Scientist: The target is an FtsK gamma domain-containing protein from Anaerolineae, possibly just one domain of it.

Target sequence: MNSTTNFEVTQDVRQKVIKFVIQNGFITNRQCRLLLGIGYGQAIALFRKLVESGELIREGKTSSVRYRLPIK

Starting nanobody, numbered sequentially rather than by an antibody scheme: QVQLVESGGGLVQAGGSLRLSCAASGYTFSIAIIGWFRQAPGKEREGVAAMFLLSGITLYADSVKGRFTISRDKGKNTVYLQMDSLKPEDTATYYCAAYLKGSYTDDWSHWGQGTQVTVSS

Colleague: All structures and effects on binding here are a model's presumably reasonable guesses, not measurements.

Scientist: With the starting design as the reference, what does p.Ser55Gln in CDR2 do?

Colleague: The mutant is predicted to bind more weakly. Ser55 rests against the target's Arg14 and makes a backbone hydrogen bond with Gln15. Glutamine keeps both, reaches the target's Ile18 and hydrogen-bonds to its Glu55. However, the binder's Leu54 loses contact with that glutamate, so the longer side chain may be crowding its neighbor.

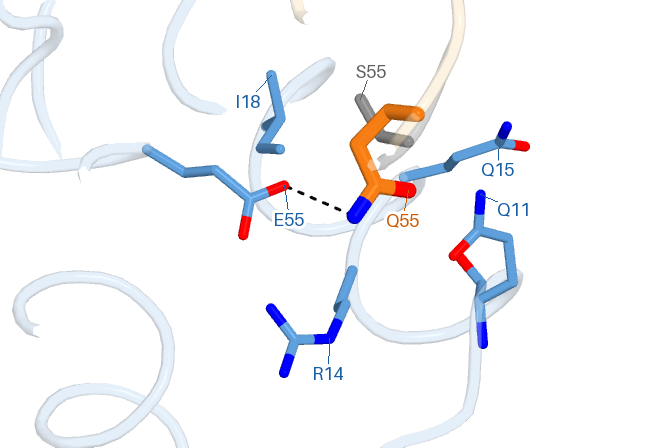
The p.Ser55Gln change near target Arg14, Gln15, Ile18 and Glu55, with the old side chain gray, the new one orange and target residues blue. The close-ups each come from a single predicted structure, whose polar contacts are dashed; the text counts only contacts that most of the models share.

Scientist: And p.Leu59Gln, also in CDR2?

Colleague: Weaker binding is predicted. Both side chains touch the target's Ile22, but a polar amide is probably a poorer partner for that hydrocarbon. New contacts elsewhere, including a salt bridge from the binder's Asp106 to target Lys72, don't compensate.

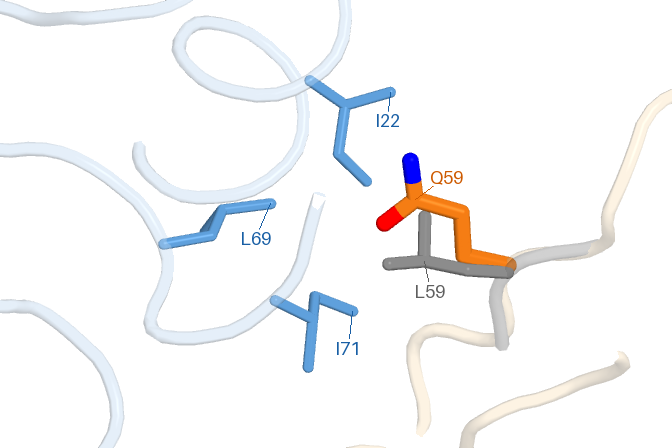
The p.Leu59Gln change with target Ile22, Leu69 and Ile71.

Scientist: What about p.Phe29Tyr in CDR1?

Colleague: This mutant is predicted to bind more tightly and becomes the reference. Neither ring has a steady contact with the target, yet the binder's Ile33 and Phe52 now reach target Ile71. The added hydroxyl may act indirectly, by adjusting how the loops sit.

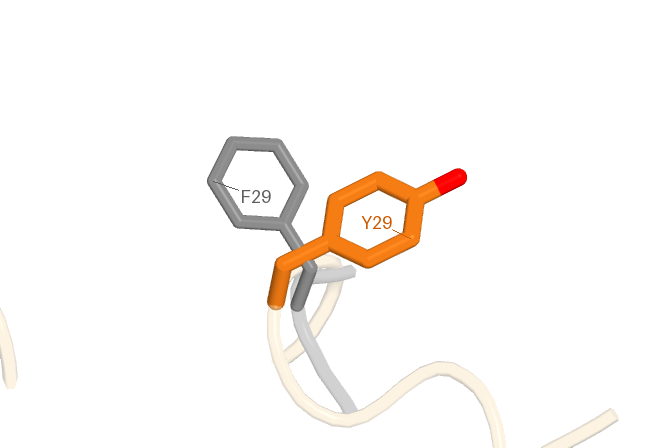
The p.Phe29Tyr change, with no target residue close enough to draw.

Scientist: Suppose we combine p.Leu54Phe, p.Leu59Gly and p.Tyr99Val.

Colleague: Binding is predicted to be far weaker, and the model finds no convincing placement. In the reference, Leu54 lies against target Arg14 and Glu55, Leu59 against Ile22, and CDR3's Tyr99 against Gly54 and Pro70. One side chain grows while two shrink, so the blame can't be assigned.

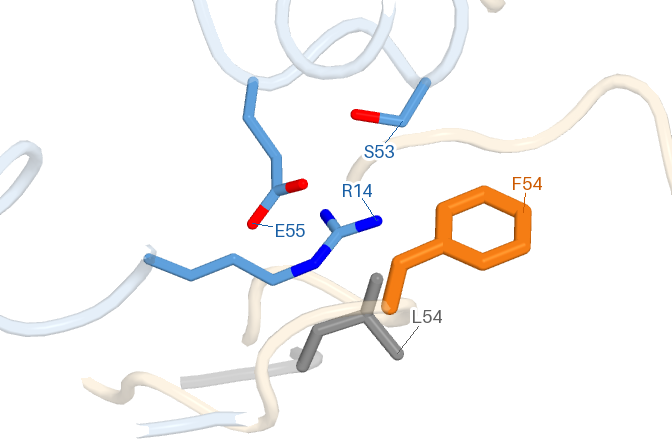
The p.Leu54Phe change with target Arg14, Ser53 and Glu55.

Scientist: How do p.Phe52Gln, p.Ile57Phe and p.Leu59Tyr fare together?

Colleague: They are predicted to bind much more weakly, again with no reliable arrangement. The reference's Phe52 touches target Ile18, Glu55, Leu69 and Ile71, while its Ile57 and Leu59 cover the helix from Gln15 to Ile22. Making the first polar and the others bulkier plausibly spoils this largely nonpolar fit.

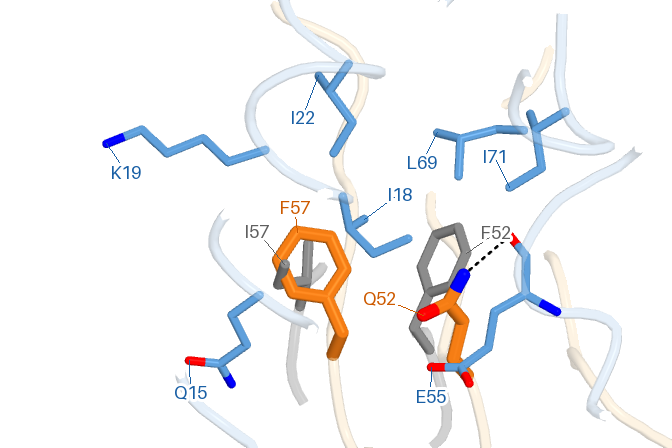
The p.Phe52Gln and p.Ile57Phe changes with target Gln15, Ile18, Lys19, Glu55, Leu69 and Ile71.

Scientist: And p.Phe52Gly alone?

Colleague: Far weaker binding is expected. The ring's contacts vanish, and glycine only grazes target Ser53 and Gly54. The binder's Leu59 gains target Leu69, but its Ile33 loses Ile71 and its Leu54 loses Arg14. The ring seems to anchor the surrounding interface.

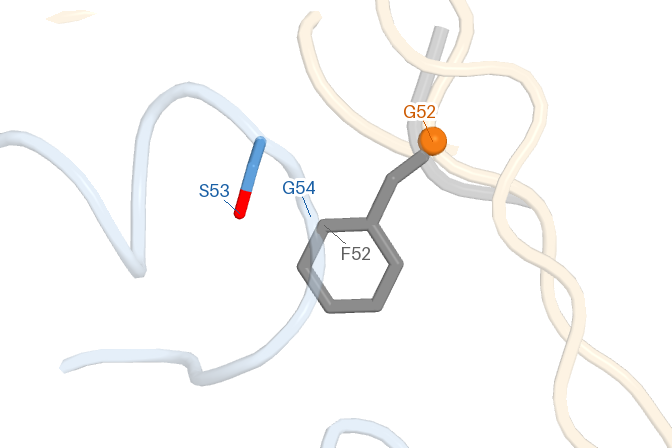
The p.Phe52Gly change with target Ser53 and Gly54, the old binder laid onto the new pose.

Scientist: What happens with p.Ile33Phe, p.Leu59Ile and p.Lys101Tyr?

Colleague: The mutant is predicted to bind much more weakly, and its position on the target is uncertain. The reference's Ile33 sits against target Pro70 and Ile71, Leu59 against Ile22, and Lys101 against Ser53. The new rings might not fit, but no change is isolated.

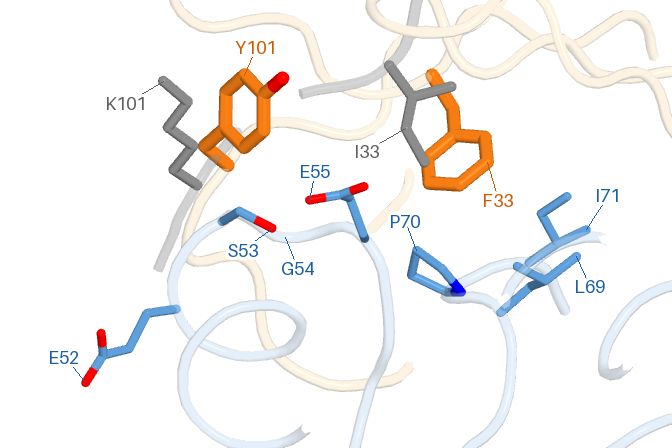
The p.Ile33Phe and p.Lys101Tyr changes with target Glu52, Ser53, Pro70 and Ile71.

Scientist: In CDR3, what about p.Tyr99Arg?

Colleague: It is predicted to bind more weakly. Tyrosine lies over target Gly54 and Pro70. Arginine keeps Pro70, touches the target's Ile57 and hydrogen-bonds to the Gly54 backbone, while the binder's Ala32 loses Gly54. In this setting, the new bond apparently doesn't repay the lost packing.

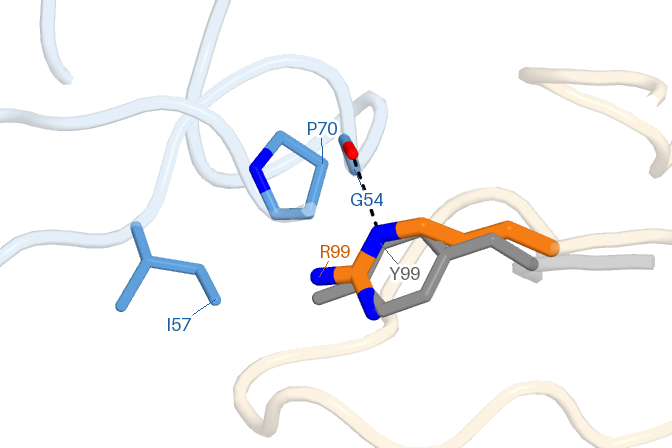
The p.Tyr99Arg change with target Gly54, Ile57 and Pro70.

Scientist: And p.Asp106Trp in the same loop?

Colleague: The prediction is weaker binding. Aspartate forms a salt bridge with target Arg68 and touches Pro70. Tryptophan contacts both, adds the target's Ile57 and Glu59, and hydrogen-bonds to the Leu69 backbone. The charge pair seems to be worth more than that extra surface.

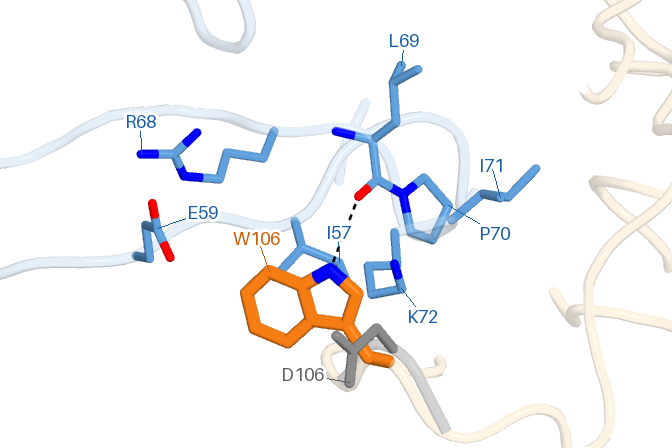
The p.Asp106Trp change with target Ile57, Glu59, Arg68, Leu69 and Pro70.

Scientist: Take p.Tyr99Leu, p.Tyr104Arg and p.Trp108Leu together.

Colleague: That mutant is predicted to bind far more weakly. Leu99 keeps target Pro70 but not Gly54, and Arg104 gives up tyrosine's contact with Val51. Leu108 loses tryptophan's packing against Ile71 and its hydrogen bond to the Pro70 backbone, which a leucine side chain cannot donate. Each loss could contribute.

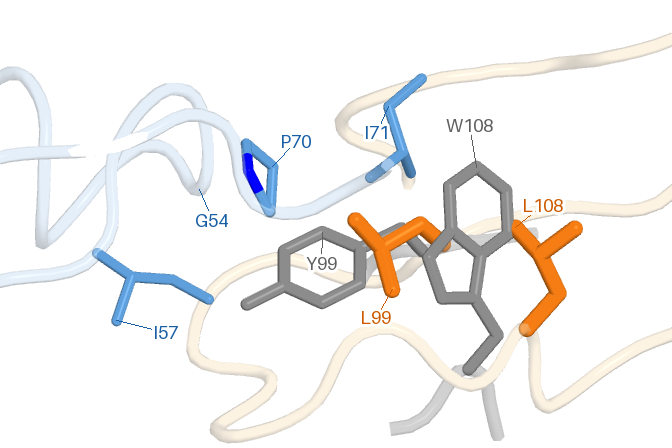
The p.Tyr99Leu and p.Trp108Leu changes with target Gly54, Pro70 and Ile71.

Scientist: What of p.Leu54Tyr, p.Leu59Met and p.Tyr104His?

Colleague: They are expected to weaken binding. Tyr54 keeps target Arg14, trades Glu55 for Ser53 and makes a backbone hydrogen bond with Gln11, while the binder's Ser55 loses one. Met59 extends beyond target Ile22 to Leu69 and Ile71, but His104 only brushes Val51. With such mixed effects, the cause is unclear.

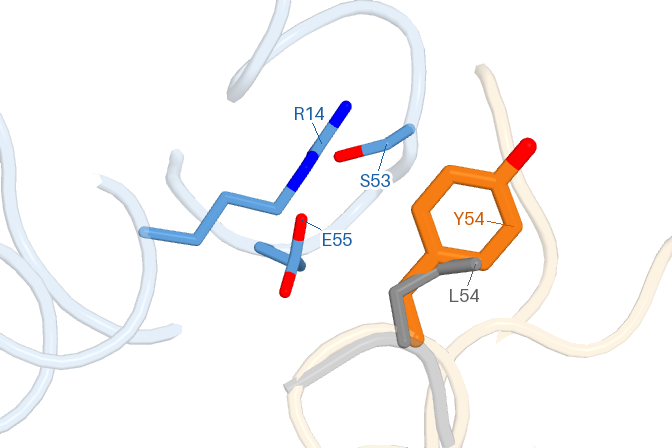
The p.Leu54Tyr change with target Arg14, Ser53 and Glu55.

Scientist: Does p.Gly56Asp in CDR2 matter?

Colleague: Predicted binding is about the same, so the reference stays. Aspartate, like glycine, hardly reaches target Gln11. The binder's framework residue Phe37 picks up target Ile71 as Ile33 and Phe52 let go of it, perhaps an even exchange.

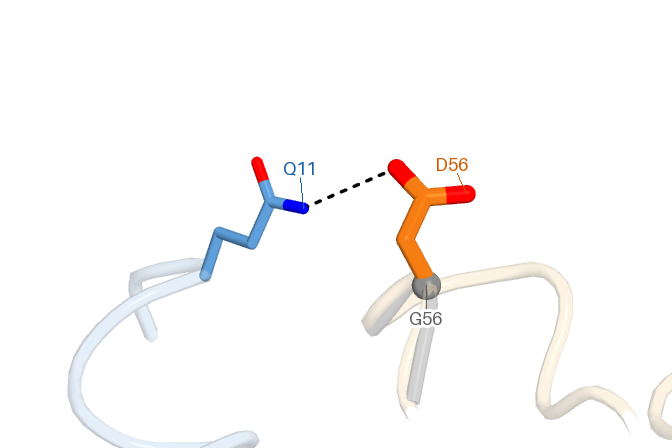
The p.Gly56Asp change with target Gln11.

Scientist: How about p.Tyr99Glu?

Colleague: It is predicted to bind much more weakly, with no trustworthy pose. Glutamate lacks the ring that covers target Gly54 and Pro70, and its negative charge may sit badly near backbone carbonyls, to which arginine can donate a hydrogen bond.

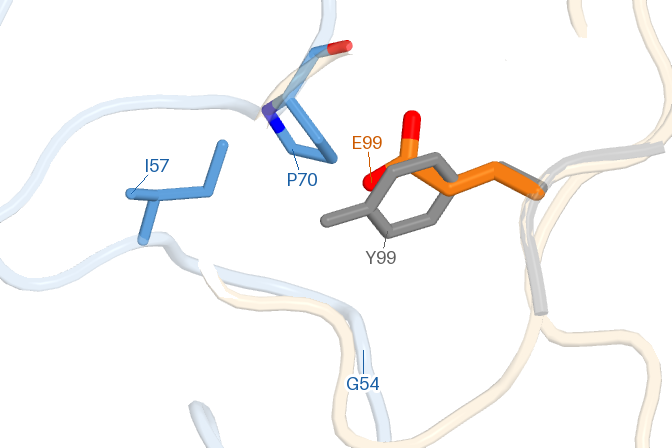
The p.Tyr99Glu change with target Gly54, Ile57 and Pro70, the mutant laid onto the reference's pose.

Scientist: And p.Leu54Asp?

Colleague: Far weaker binding is predicted here too, and the model can't settle on a complex. Leucine's neighbor on the target, Arg14, might seem to invite an acid, but the target's Glu55 is also adjacent. Aspartate probably sacrifices nonpolar packing and meets repulsion.

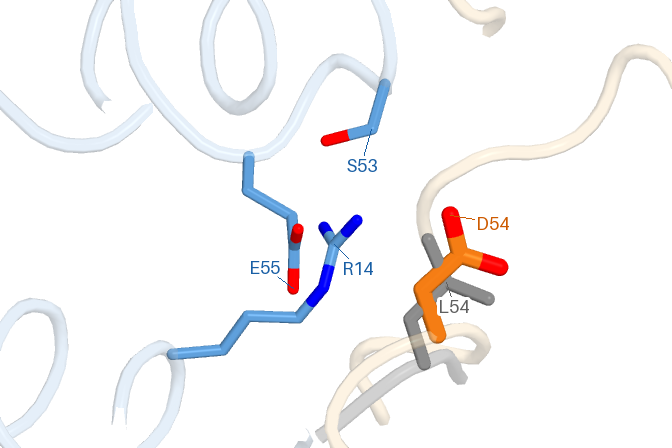
The p.Leu54Asp change with target Arg14, Ser53 and Glu55.

Scientist: What does p.Ile57Tyr do?

Colleague: The mutant is predicted to bind far more weakly. Tyrosine keeps isoleucine's contacts with target Gln15, Ile18 and Lys19 and adds Ile22. Elsewhere, the binder's Leu54 loses target Glu55, Tyr99 loses Gly54, and Tyr104 loses Val51. The larger ring may tip the nanobody out of position.

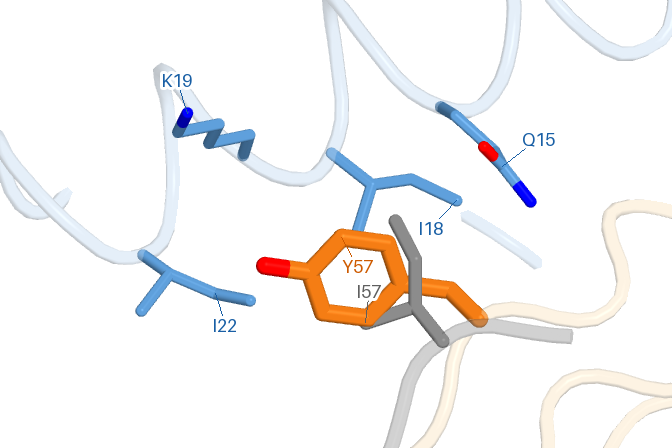
The p.Ile57Tyr change with target Gln15, Ile18, Lys19 and Ile22.

Scientist: And p.Ala32Ser with p.Leu54Gln and p.Ile57Val?

Colleague: Binding is expected to be much weaker. Ser32 adds hydrogen bonds to the backbone of target Ser53 and Gly54, and Val57 keeps isoleucine's partners. But Gln54 loses target Glu55, and the binder's Trp108 loses its hydrogen bond to Pro70. Those losses may outweigh the gains, though no single change can be blamed.

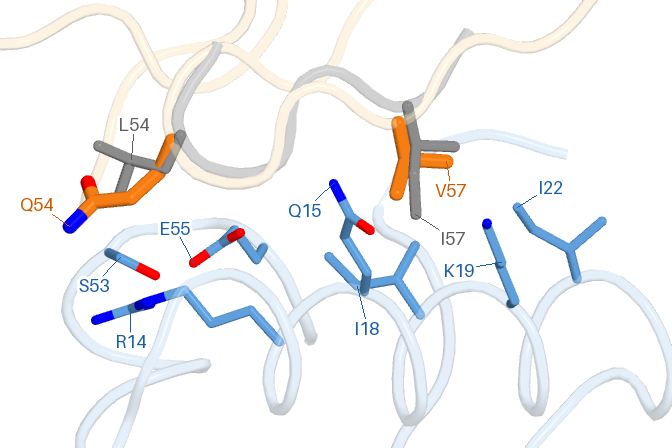
The p.Ile57Val and p.Leu54Gln changes with target Arg14, Gln15, Ile18, Lys19 and Glu55.

Scientist: What about p.Gly56Asp, p.Tyr99Arg and p.Leu100Thr together?

Colleague: This mutant is predicted to bind more tightly and becomes the reference. Asp56 now hydrogen-bonds to target Gln11, and Arg99 bonds to the Gly54 backbone while touching Pro70. Thr100 skims target Ser53 and Gly54, where leucine had no steady contact. The binder's Tyr104 gains packing and a hydrogen bond with target Glu52, although its Ala32 loses Gly54, and Ile33 and Phe52 lose Ile71. Separately, Asp56 makes no difference and Arg99 is unfavorable, but Thr100 is never tried alone, so the credit belongs to the combination.

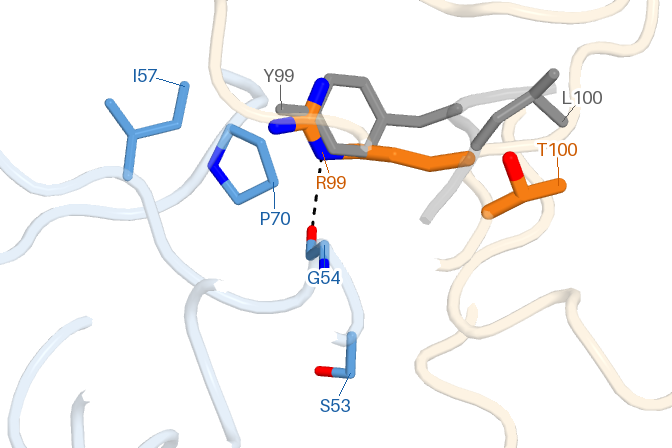
The p.Tyr99Arg and p.Leu100Thr changes with target Ser53, Gly54, Ile57 and Pro70.

Scientist: Which design is best overall?

Colleague: That one, carrying p.Phe29Tyr, p.Gly56Asp, p.Tyr99Arg and p.Leu100Thr. It is predicted to bind far more tightly than the start, with a confidently modelled interface.

Its sequence: QVQLVESGGGLVQAGGSLRLSCAASGYTYSIAIIGWFRQAPGKEREGVAAMFLLSDITLYADSVKGRFTISRDKGKNTVYLQMDSLKPEDTATYYCAARTKGSYTDDWSHWGQGTQVTVSS

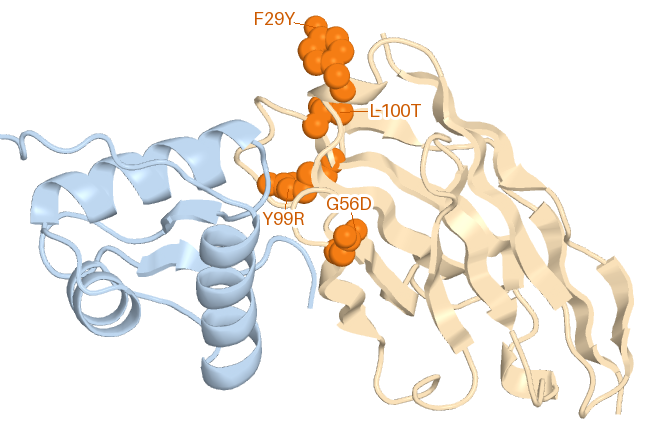
The whole final complex, with the target pale blue, the binder pale orange and the side chains that differ from the start as orange spheres.

Scientist: So what does this target want from a binder?

Colleague: The predictions favor a closely fitted, mostly nonpolar CDR2: Phe52 against target Ile18 and Glu55, Leu54 against Arg14, Ile57 and Leu59 along the helix bearing Ile18 and Ile22, and a small serine at binder position 55. In CDR3, they favor Asp106 paired with target Arg68, and retain Tyr104 by Val51 and Glu52, Gly102 bonded to the Glu52 backbone, and Trp108 at Pro70 and Ile71. Away from the interface, tyrosine is preferred at binder position 29. Arg99 is favored only alongside Asp56 and Thr100, and without them tyrosine does better.

They argue against removing the binder's ring at 52, placing acids at 54 or 99, putting a bulky ring at 57 or glutamine at 55 or 59, and trading the salt bridge at 106 for more contact area.